Nanobody variants against a Verrucomicrobiota response regulatory domain protein

The target is a response regulatory domain-containing protein from Verrucomicrobiota, and the sequence used here may be a single domain of it. The site is one face of a helix, together with the neighbouring strand and loops. The binder is a nanobody (VHH). All structures and effects on binding described here are computed predictions, not measurements.

Target sequence: MQPGPETSLLDPSDNTALVCVDHQHDQTLLVAHLTHMAYKVHLSPSAEDILLKLQTNSYNVVIVSENFKGATPQTNPILREIVQQPGSQRRQHFVVLLSDHLPTDDAMSAFAQSVDLTINNRDLANFKPVLRRGLAQHRELYQPLHDALTTAAVM

Starting nanobody: DVQLVESGGGLVQAGGSLRLSCAASGFTLSDSTLYWGRQAPGKGREWVSDITGGDGSTYYASSVKGRFTISRDNAKNTLYLQMNNLKPEDTALYYCVKINIDIGGPAPQVWGQGTQVTVSS

Co-folded model of the target and the binder:
């Protein structure tokens, strides 16, 4: 099936993930968990390469540390790029923000940050069940919208 | 060619010990990110332990902390997992995985074939 990074196609069934964290153990843990969930995982050595990847590839899940590559939450270029995407493109990504400050799985925090899920770094060991729950809730919310938009485009 | 070969598995009584080895070729172990994983029969894959490049910091799953020790021998280009006080629930296929983080694009993972550990009660 379409494995993600080898294609440029946006496909909701693709299981691809982009991981934007600096700490080696966090990288290892996230790659292991996502791979065990059958994701093809991309990493990158720089924010510039991540931005290129976001422009040229389709990712189902994007994991971003709020301070990636020394950024602040307010200046994070990855988050700015995602927020600026057109609605149809933005809805293709499930965006997870990793933070030392925000509570895990708090809908108000996710909304305020324009992301789909927040995870506090102290809870990173529970990444897998938290992500599964977030994805399931997101799918239930957006499946009717996706169906409606597809029907409208045909008309 | 990048290869990982695990060895040191076997049958052991509960409370016993084993040392697993992961011999690496085609790359320098200390420059790479590697982890030990395991898969018990009928269960999903589980991250067990990793060791960071550079400073050699070690990390363990809560189920094995205090009993397992990860280490590496850079001269032999080999990763180890010392497993003490083994329990029947440690029965699994154990494997090491290399994650290539230096290449832009996919984070390719090289997997070993694994080595079976069976702990009898």
């Amino acid at each position: 099936m379409q494995p993600g990074p080898e294609t440029s196609l946006l496909d909701p069934s693709d299981n691809t993930a982009l991981v934007c964290v600096d700490h080696q153990h966090d990288q290892t843990l996230l790659v292991a968990h996502l791979t065990h969930m059958a994701y093809k995982v991309h990493l990158s050595p720089s924010a510039e390469d991540i931005l290129l990847k976001l422009q040229t590839n389709s990712y189902n899940v994007v994991i971003v540390s709020e301070n990636f590559k020394g950024a602040t939450p307010q200046t994070n270029p990855i988050l700015r790029e995602i927020v600026q995407q057109p609605g149809s493109q933005r809805r293709q990504h499930f965006v997870v923000l990793l933070s030392d400050h925000l509570p895990t799985d708090d809908a108000m925090s996710a909304f305020a940050q324009s992301v789909d899920l927040t995870i506090n770094n102290r809870d990173l060991a529970n990444f897998k069940p938290v992500l599964r729950r977030g994805l399931a809730q997101h799918r239930e919310l957006y499946q009717p919208l996706h169906d409606a938009l597809t029907t409208a485009a045909v008309m | 060619d990048v290869q990982l070969v695990e060895s040191g598995g076997g049958l052991v009584q509960a409370g016993g010990s084993l040392r697993l080895s992961c011999a690496a070729s085609g790359f320098t172990l200390s420059d790479s990110t590697l982890y030990w994983g395991r898969q018990a029969p009928g269960k999903g894959r589980e991250w067990v332990s990793d060791i960071t490049g550079g400073d050699g910091s070690t990390y363990y799953a809560s189920s094995v902390k205090g009993r397992f020790t990860i280490s590496r021998d850079n001269a032999k280009n080999t990763l180890y997992l010392q497993m003490n006080n083994l329990k029947p629930e440690d029965t699994a296929l154990y494997y090491c995985v290399k994650i290539n983080i230096d290449i832009g694009g996919p984070a390719p993972q090289v997997w070993g074939q694994g080595t079976q550990v069976t702990v009898s009660s």

Residues are numbered sequentially along each chain, not by an antibody scheme. In the starting model, the nanobody's CDR1, CDR2 and framework cover the target helix from Q24 to H36, while CDR3 extends from that helix to target V41, H42 and L43. Each mutant is made from the running best and compared with it, beginning with the starting nanobody.

1. Y35F+D50E+I101T+A107K greatly reduces predicted binding. Before the swaps, binder Y35 lies against target T28 and A32, and binder D50 hydrogen bonds to target H25. In CDR3, I101 and A107 both touch target L43, and A107 pairs its backbone with that of target V41. The mutant cannot be placed reliably on the target, so its contacts are unknown. A lost hydroxyl, a longer acid, a smaller and more polar side chain or a bulky positive charge could each do harm, and this mutant does not separate them. None is kept.

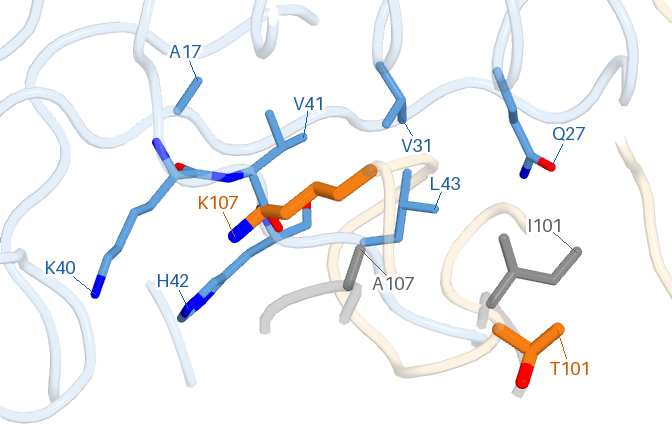
Binder swaps A107K and I101T overlaid on the starting pose near target V31, V41, H42 and L43, with old side chains in gray, new ones in orange and target residues in blue. In every panel, a dashed line is a polar contact in that particular model; only those that persist from model to model count as bonds in the text.

2. With Y35R, in the framework, predicted binding is greatly reduced. The tyrosine ring rests on target T28 and A32, two small residues one helical turn apart, whereas the arginine mutant has no dependable pose. A flexible, charged side chain is probably a poor substitute for a flat ring on this uncharged patch.

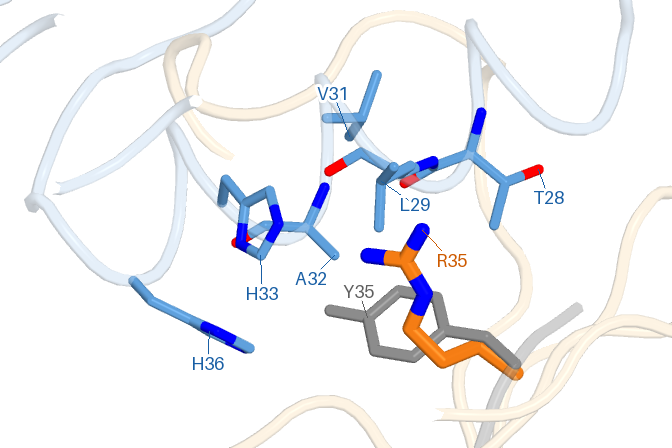
Binder Y35R overlaid on the starting pose, with target T28, L29, A32 and H36.

3. Y35A, at the same position, also reduces predicted binding by a large margin. Alanine removes the ring that covers target T28 and A32, and again no reliable complex is predicted. Since a small neutral residue fares badly too, arginine's charge is unlikely to be the whole explanation. The tyrosine itself seems to be needed, and it stays.

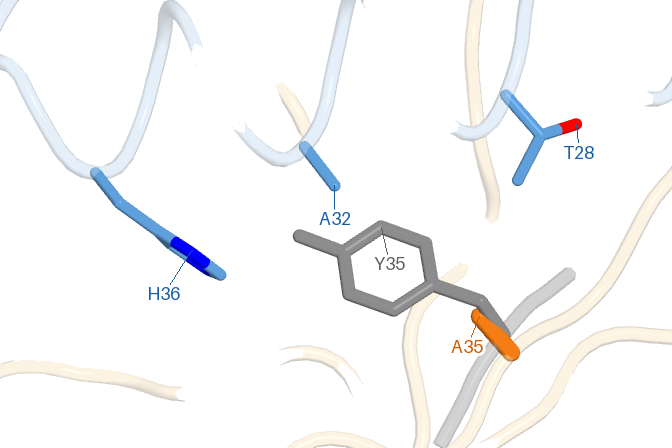
Binder Y35A overlaid on the starting pose, with target T28, A32 and H36.

4. I103V, in CDR3, leaves predicted binding essentially unchanged. The isoleucine only grazes target L43, and the valine, shorter by one carbon, sits against target P45. Exchanging one small hydrophobic contact for another at the edge of the site appears to matter little, and the swap is not kept.

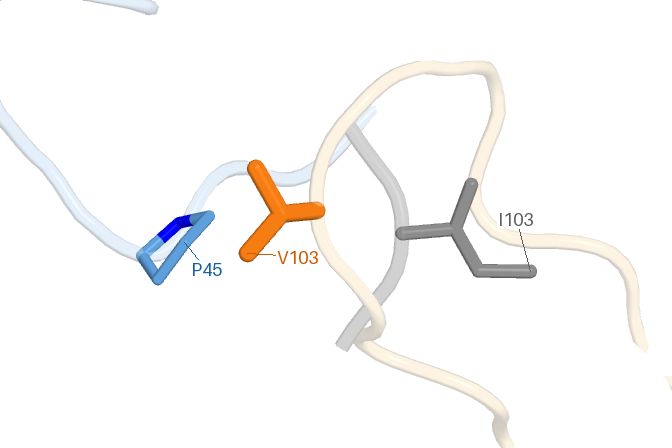
Binder I103V beside target P45.

5. For Y59W, in CDR2, predicted binding is sharply reduced. The tyrosine lies against target H25, which binder W47, D50 and T52 also surround. With tryptophan there is no trustworthy pose to inspect. Its larger double ring may not fit this crowded cluster, or the tyrosine hydroxyl may be missed.

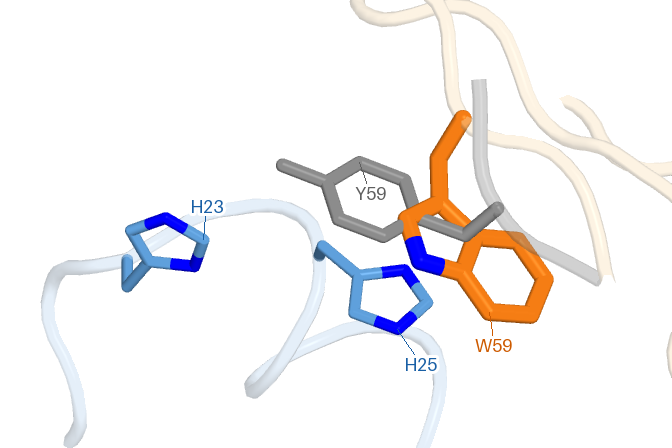
Binder Y59W beside target H23 and H25.

6. Q109H, in CDR3, leaves predicted binding about the same. Glutamine touches target V31 and T35 and hydrogen bonds to the latter, while histidine retains only the V31 contact. The backbone bond from binder A107 to target V41 also disappears, and binder I103 gains contact with target P45. Either these changes offset one another or the lost bonds contribute little. Q109 stays.

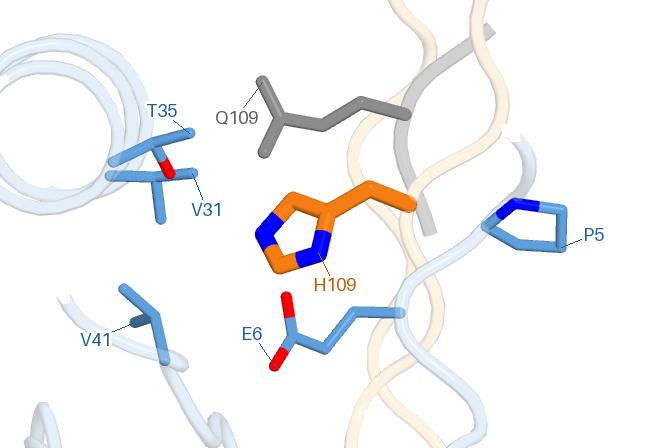
Binder Q109H with target V31, T35 and V41.

7. Y59R reduces predicted binding. Arginine keeps the tyrosine's contact with target H25 and adds a salt bridge to target D26. However, binder W47 loses its contact with target H25, and binder G53 loses its backbone hydrogen bond to target Q24. The new charge pair apparently does not make up for the disturbance around it. Taken with Y59W, this suggests that tyrosine's particular shape suits the cluster, and it is retained.

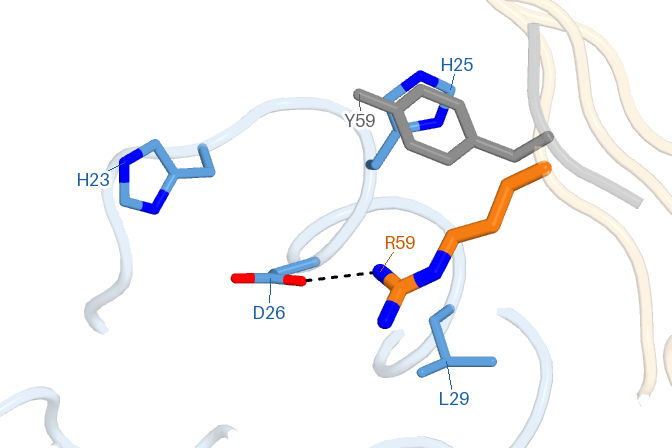
Binder Y59R with target H23, H25, D26 and L29.

8. With T58S, in CDR2, predicted binding is improved. Neither threonine nor serine makes a steady contact with the target, and the contact gained is in another loop, between binder I103 and target P45. Removing a branched side chain next to binder Y59 might let CDR2 settle more comfortably, but the contacts do not explain the gain. This mutant becomes the running best.

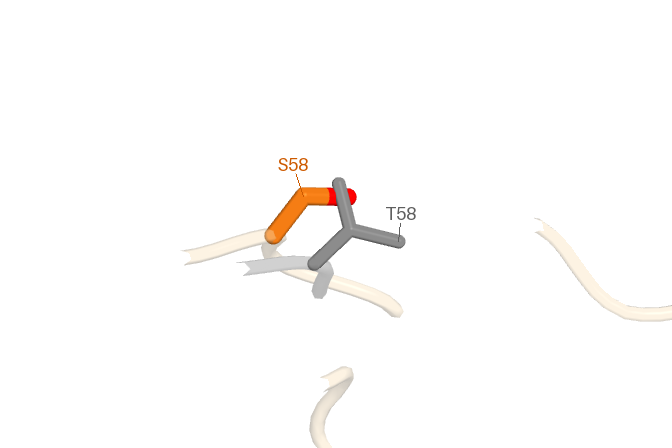
Binder T58S, with no target residue near enough to be drawn.

9. I103F leaves predicted binding effectively unchanged. The isoleucine now rests on target P45, whereas phenylalanine only brushes target L43 and K53. Binder T33 also loses contact with target Q24, and binder Q109 with target V31. As with valine, the position seems to tolerate a hydrophobic side chain of another size without benefiting from it. I103 stays.

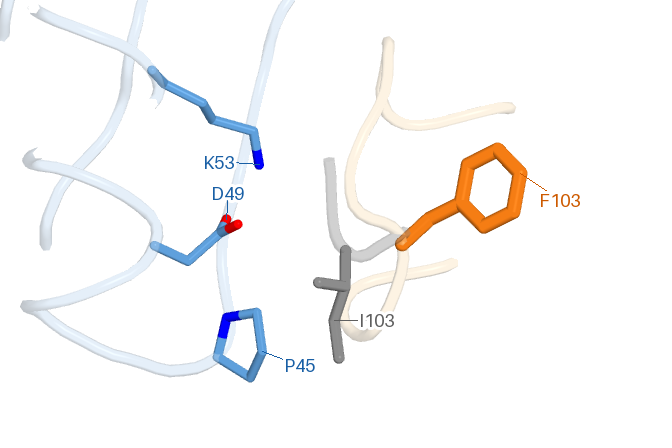
Binder I103F with target P45, D49 and K53.

10. G53T, in CDR2, improves predicted binding. Glycine holds target Q24 through a backbone hydrogen bond alone. Threonine preserves that bond, adds another and lies against the glutamine, a plausible source of the gain because a hydroxyl pairs well with an amide. At the other end of the helix, binder Q109 lets go of target V31 and T35, while binder P108 comes into contact with target T35. The running best now carries G53T+T58S.

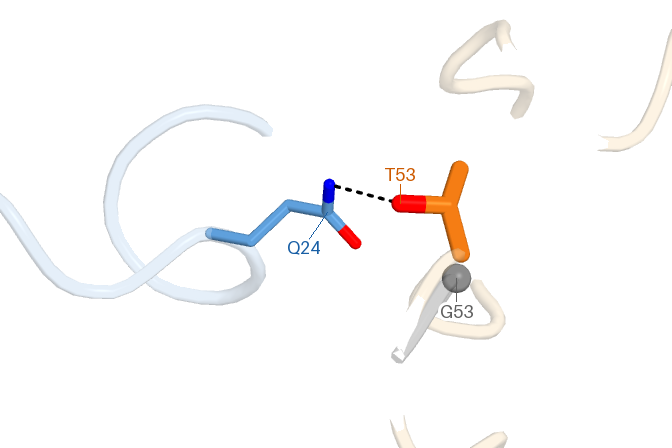
Binder G53T beside target Q24.

11. After T33L, in CDR1, predicted binding is about unchanged. In the running best, this threonine hydrogen bonds to target Q24 and touches both Q24 and T28. Leucine has no hydroxyl and keeps only the packing against Q24. CDR3 contacts shift too: binder P106 meets target H42 and binder Q109 regains target T35, while binder A107 and P108 lose target V31 and T35, respectively. Gains and losses seem to balance, and the swap is not adopted here.

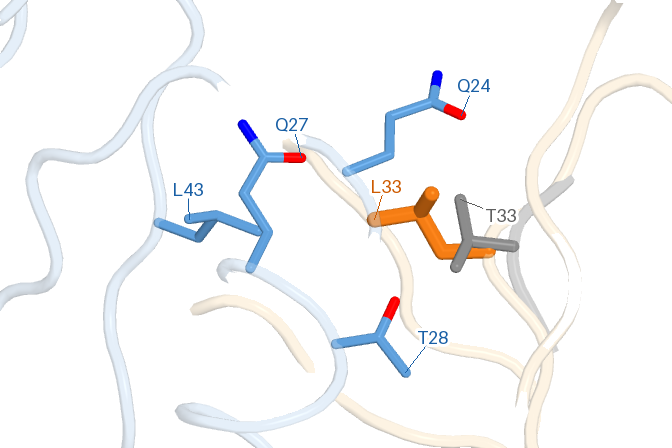
Binder T33L with target Q24, Q27, T28 and L43.

12. Y35H strongly reduces predicted binding. Histidine still covers target T28 and A32, but it lacks the hydrogen bond that tyrosine makes to target H36 in the running best. In CDR3, Q109 replaces P108 against target T35, and A107 loses target V31. A ring alone appears insufficient: tyrosine probably supplies both a broad packing surface and the reach to bond with target H36, a combination that none of its replacements offers. Y35 stays.

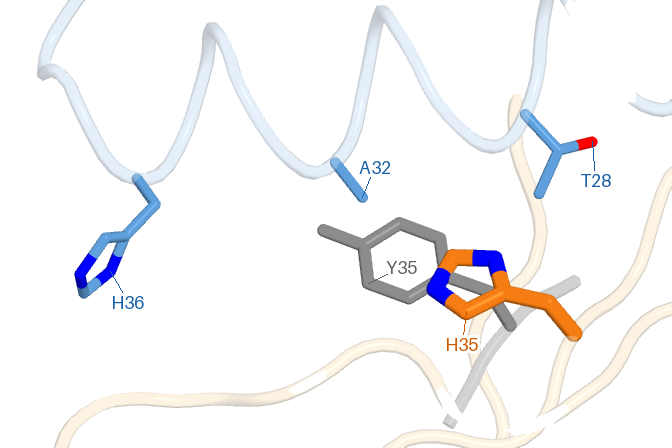
Binder Y35H with target T28, A32 and H36.

13. With T33L+T53G+N100E+D102Y, predicted binding is improved. Binder L33 lies against target Q24 and Q27, giving up threonine's hydrogen bond and its contact with target T28, and binder G53 returns to a backbone-only bond with target Q24. In CDR3, E100 has no steady contact where asparagine grazed target L43, and Y102 lightly touches target L43 and K53 where aspartate had no steady partner. Elsewhere, binder T52, I101 and P106 gain contacts with target H25, P45 and H42, respectively. Binder R45 and Y95 lose hydrogen bonds to target H36, and binder A107 loses target V31. T33L alone is neutral and T53G undoes an earlier gain, so the CDR3 swaps may help by reseating their loop, but no single swap can be credited. This mutant becomes the running best, with T58S retained.

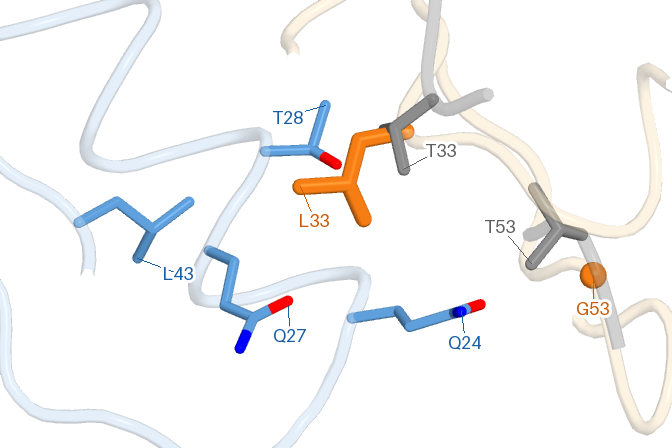
Binder T33L and T53G with target Q24, Q27, T28 and L43.

14. Q109L leaves predicted binding essentially unchanged. Leucine still touches target T35 but cannot form glutamine's hydrogen bond to it, and binder L33 loses contact with target Q27. In agreement with Q109H, this suggests that the hydrogen bond is dispensable. The running best keeps Q109.

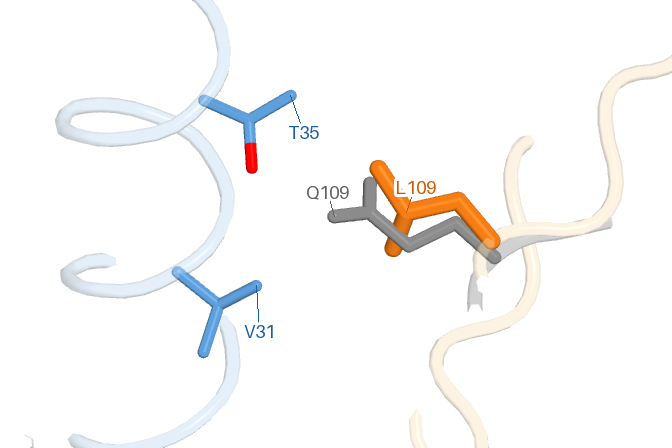
Binder Q109L beside target V31 and T35.

15. For D50H, in CDR2, predicted binding is greatly reduced. Like aspartate, histidine hydrogen bonds to target H25 and touches H25 and T28, and it also reaches target L29. Around it, binder W47, Y59 and P106 lose contacts with target H25, H23 and K40, respectively, while binder A107 gains target L43. A compact carboxylate is probably a better partner for target H25 than a bulkier, mostly neutral ring that unsettles its neighbours. A hydrogen bond can thus survive in a model while the interface as a whole suffers. D50 stays.

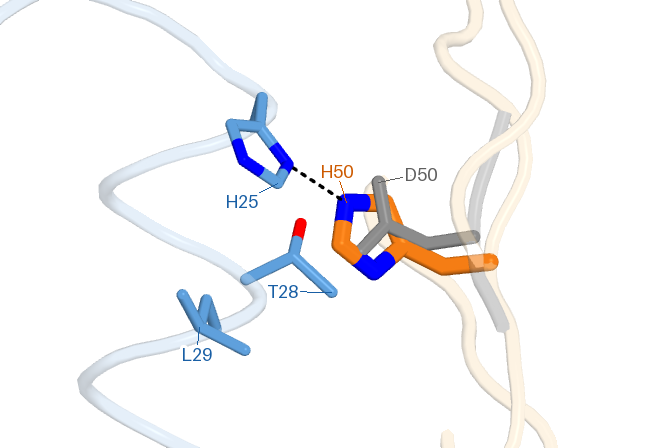
Binder D50H with target H25, T28 and L29.

16. L33T+S57A+I103P+Q109L sharply reduces predicted binding. Binder T33 only skims target Q24, Q27 and T28, where leucine sat against the first two, and binder position 57 has no steady contact either way. Binder I103 rests on target P45 and D49 and makes a backbone hydrogen bond to target K53; proline loses that bond and most of the packing. Binder L109 touches target V31 and T35 without a hydrogen bond, and binder P106 loses target K40. Proline is a reasonable suspect because it restricts the backbone and lacks an amide hydrogen, whereas Q109L alone is neutral. It is never tested by itself, however, so the cause remains open. None of these swaps is kept.

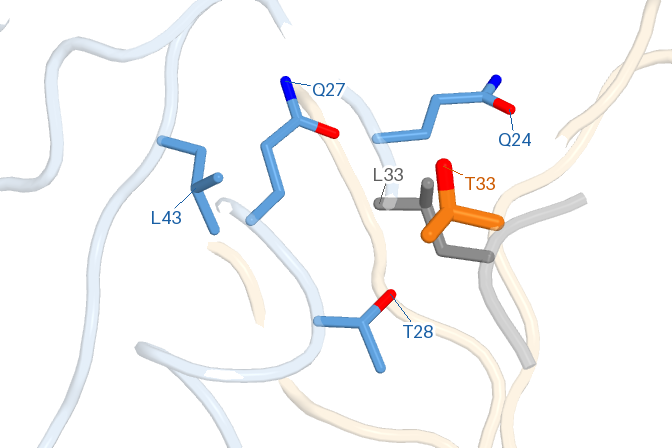
Binder L33T with target Q24, Q27, T28 and L43.

17. G105Y, in CDR3, reduces predicted binding. Glycine makes only glancing contact with target H42 and K53. The mutant gains a backbone hydrogen bond to target H42, but binder I101 loses target P45 and binder L33 loses target Q27. Glycine's small size or flexibility may allow a loop shape that tyrosine disturbs, and G105 is retained.

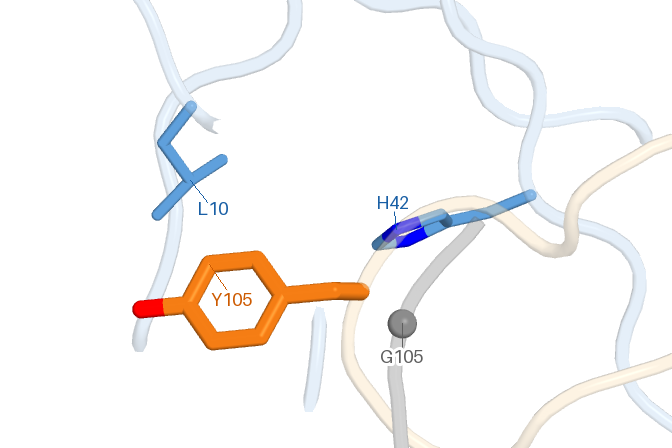
Binder G105Y with target L10 and H42.

The best design overall is mutant 13. It differs from the start by T33L+T58S+N100E+D102Y, with position 53 back at glycine. Its predicted binding is greatly improved over the start, and its interface is modelled with confidence.

Final nanobody: DVQLVESGGGLVQAGGSLRLSCAASGFTLSDSLLYWGRQAPGKGREWVSDITGGDGSSYYASSVKGRFTISRDNAKNTLYLQMNNLKPEDTALYYCVKIEIYIGGPAPQVWGQGTQVTVSS

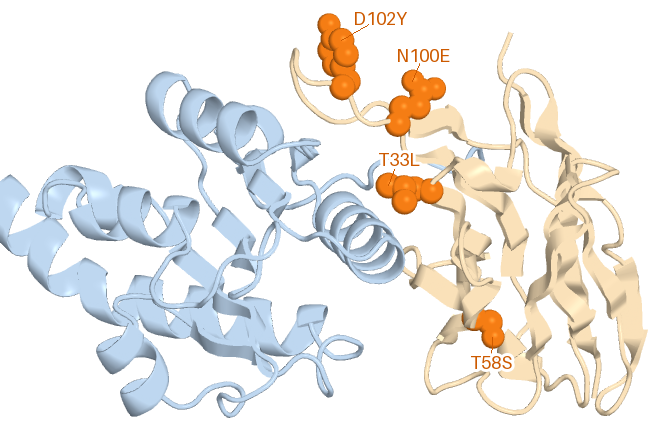
The whole final complex, with the target in pale blue, the binder in pale orange and the side chains that differ from the start as orange spheres.

Against this target, the predictions favor a close fit to the helix. Binder position 35 does best as tyrosine, covering target T28 and A32 and bonding to target H36; arginine, alanine and histidine are all heavily disfavored. Around target H25, the preferred arrangement is a short acid at binder position 50 and tyrosine at 59, flanked by binder W47 and T52. Histidine at 50 and tryptophan or arginine at 59 are best avoided, even where a new salt bridge forms. Target Q24 is held by the backbone of binder position 53, where glycine serves and threonine helps in the one background tested, and by threonine or leucine at binder position 33.

In CDR3, the favored design places hydrophobic I99 on target T28 and V31, and I101 and I103 around target L43 and P45. Binder P106 and the A107 backbone run along the target strand from K40 to H42. The predictions prefer glycine to tyrosine at binder position 105 and give reason for caution with proline at 103. They allow valine or phenylalanine at 103 and histidine or leucine at 109. They also favor serine at binder position 58 and, as part of a combined change, E100 and Y102, although these residues make little or no direct contact with the target.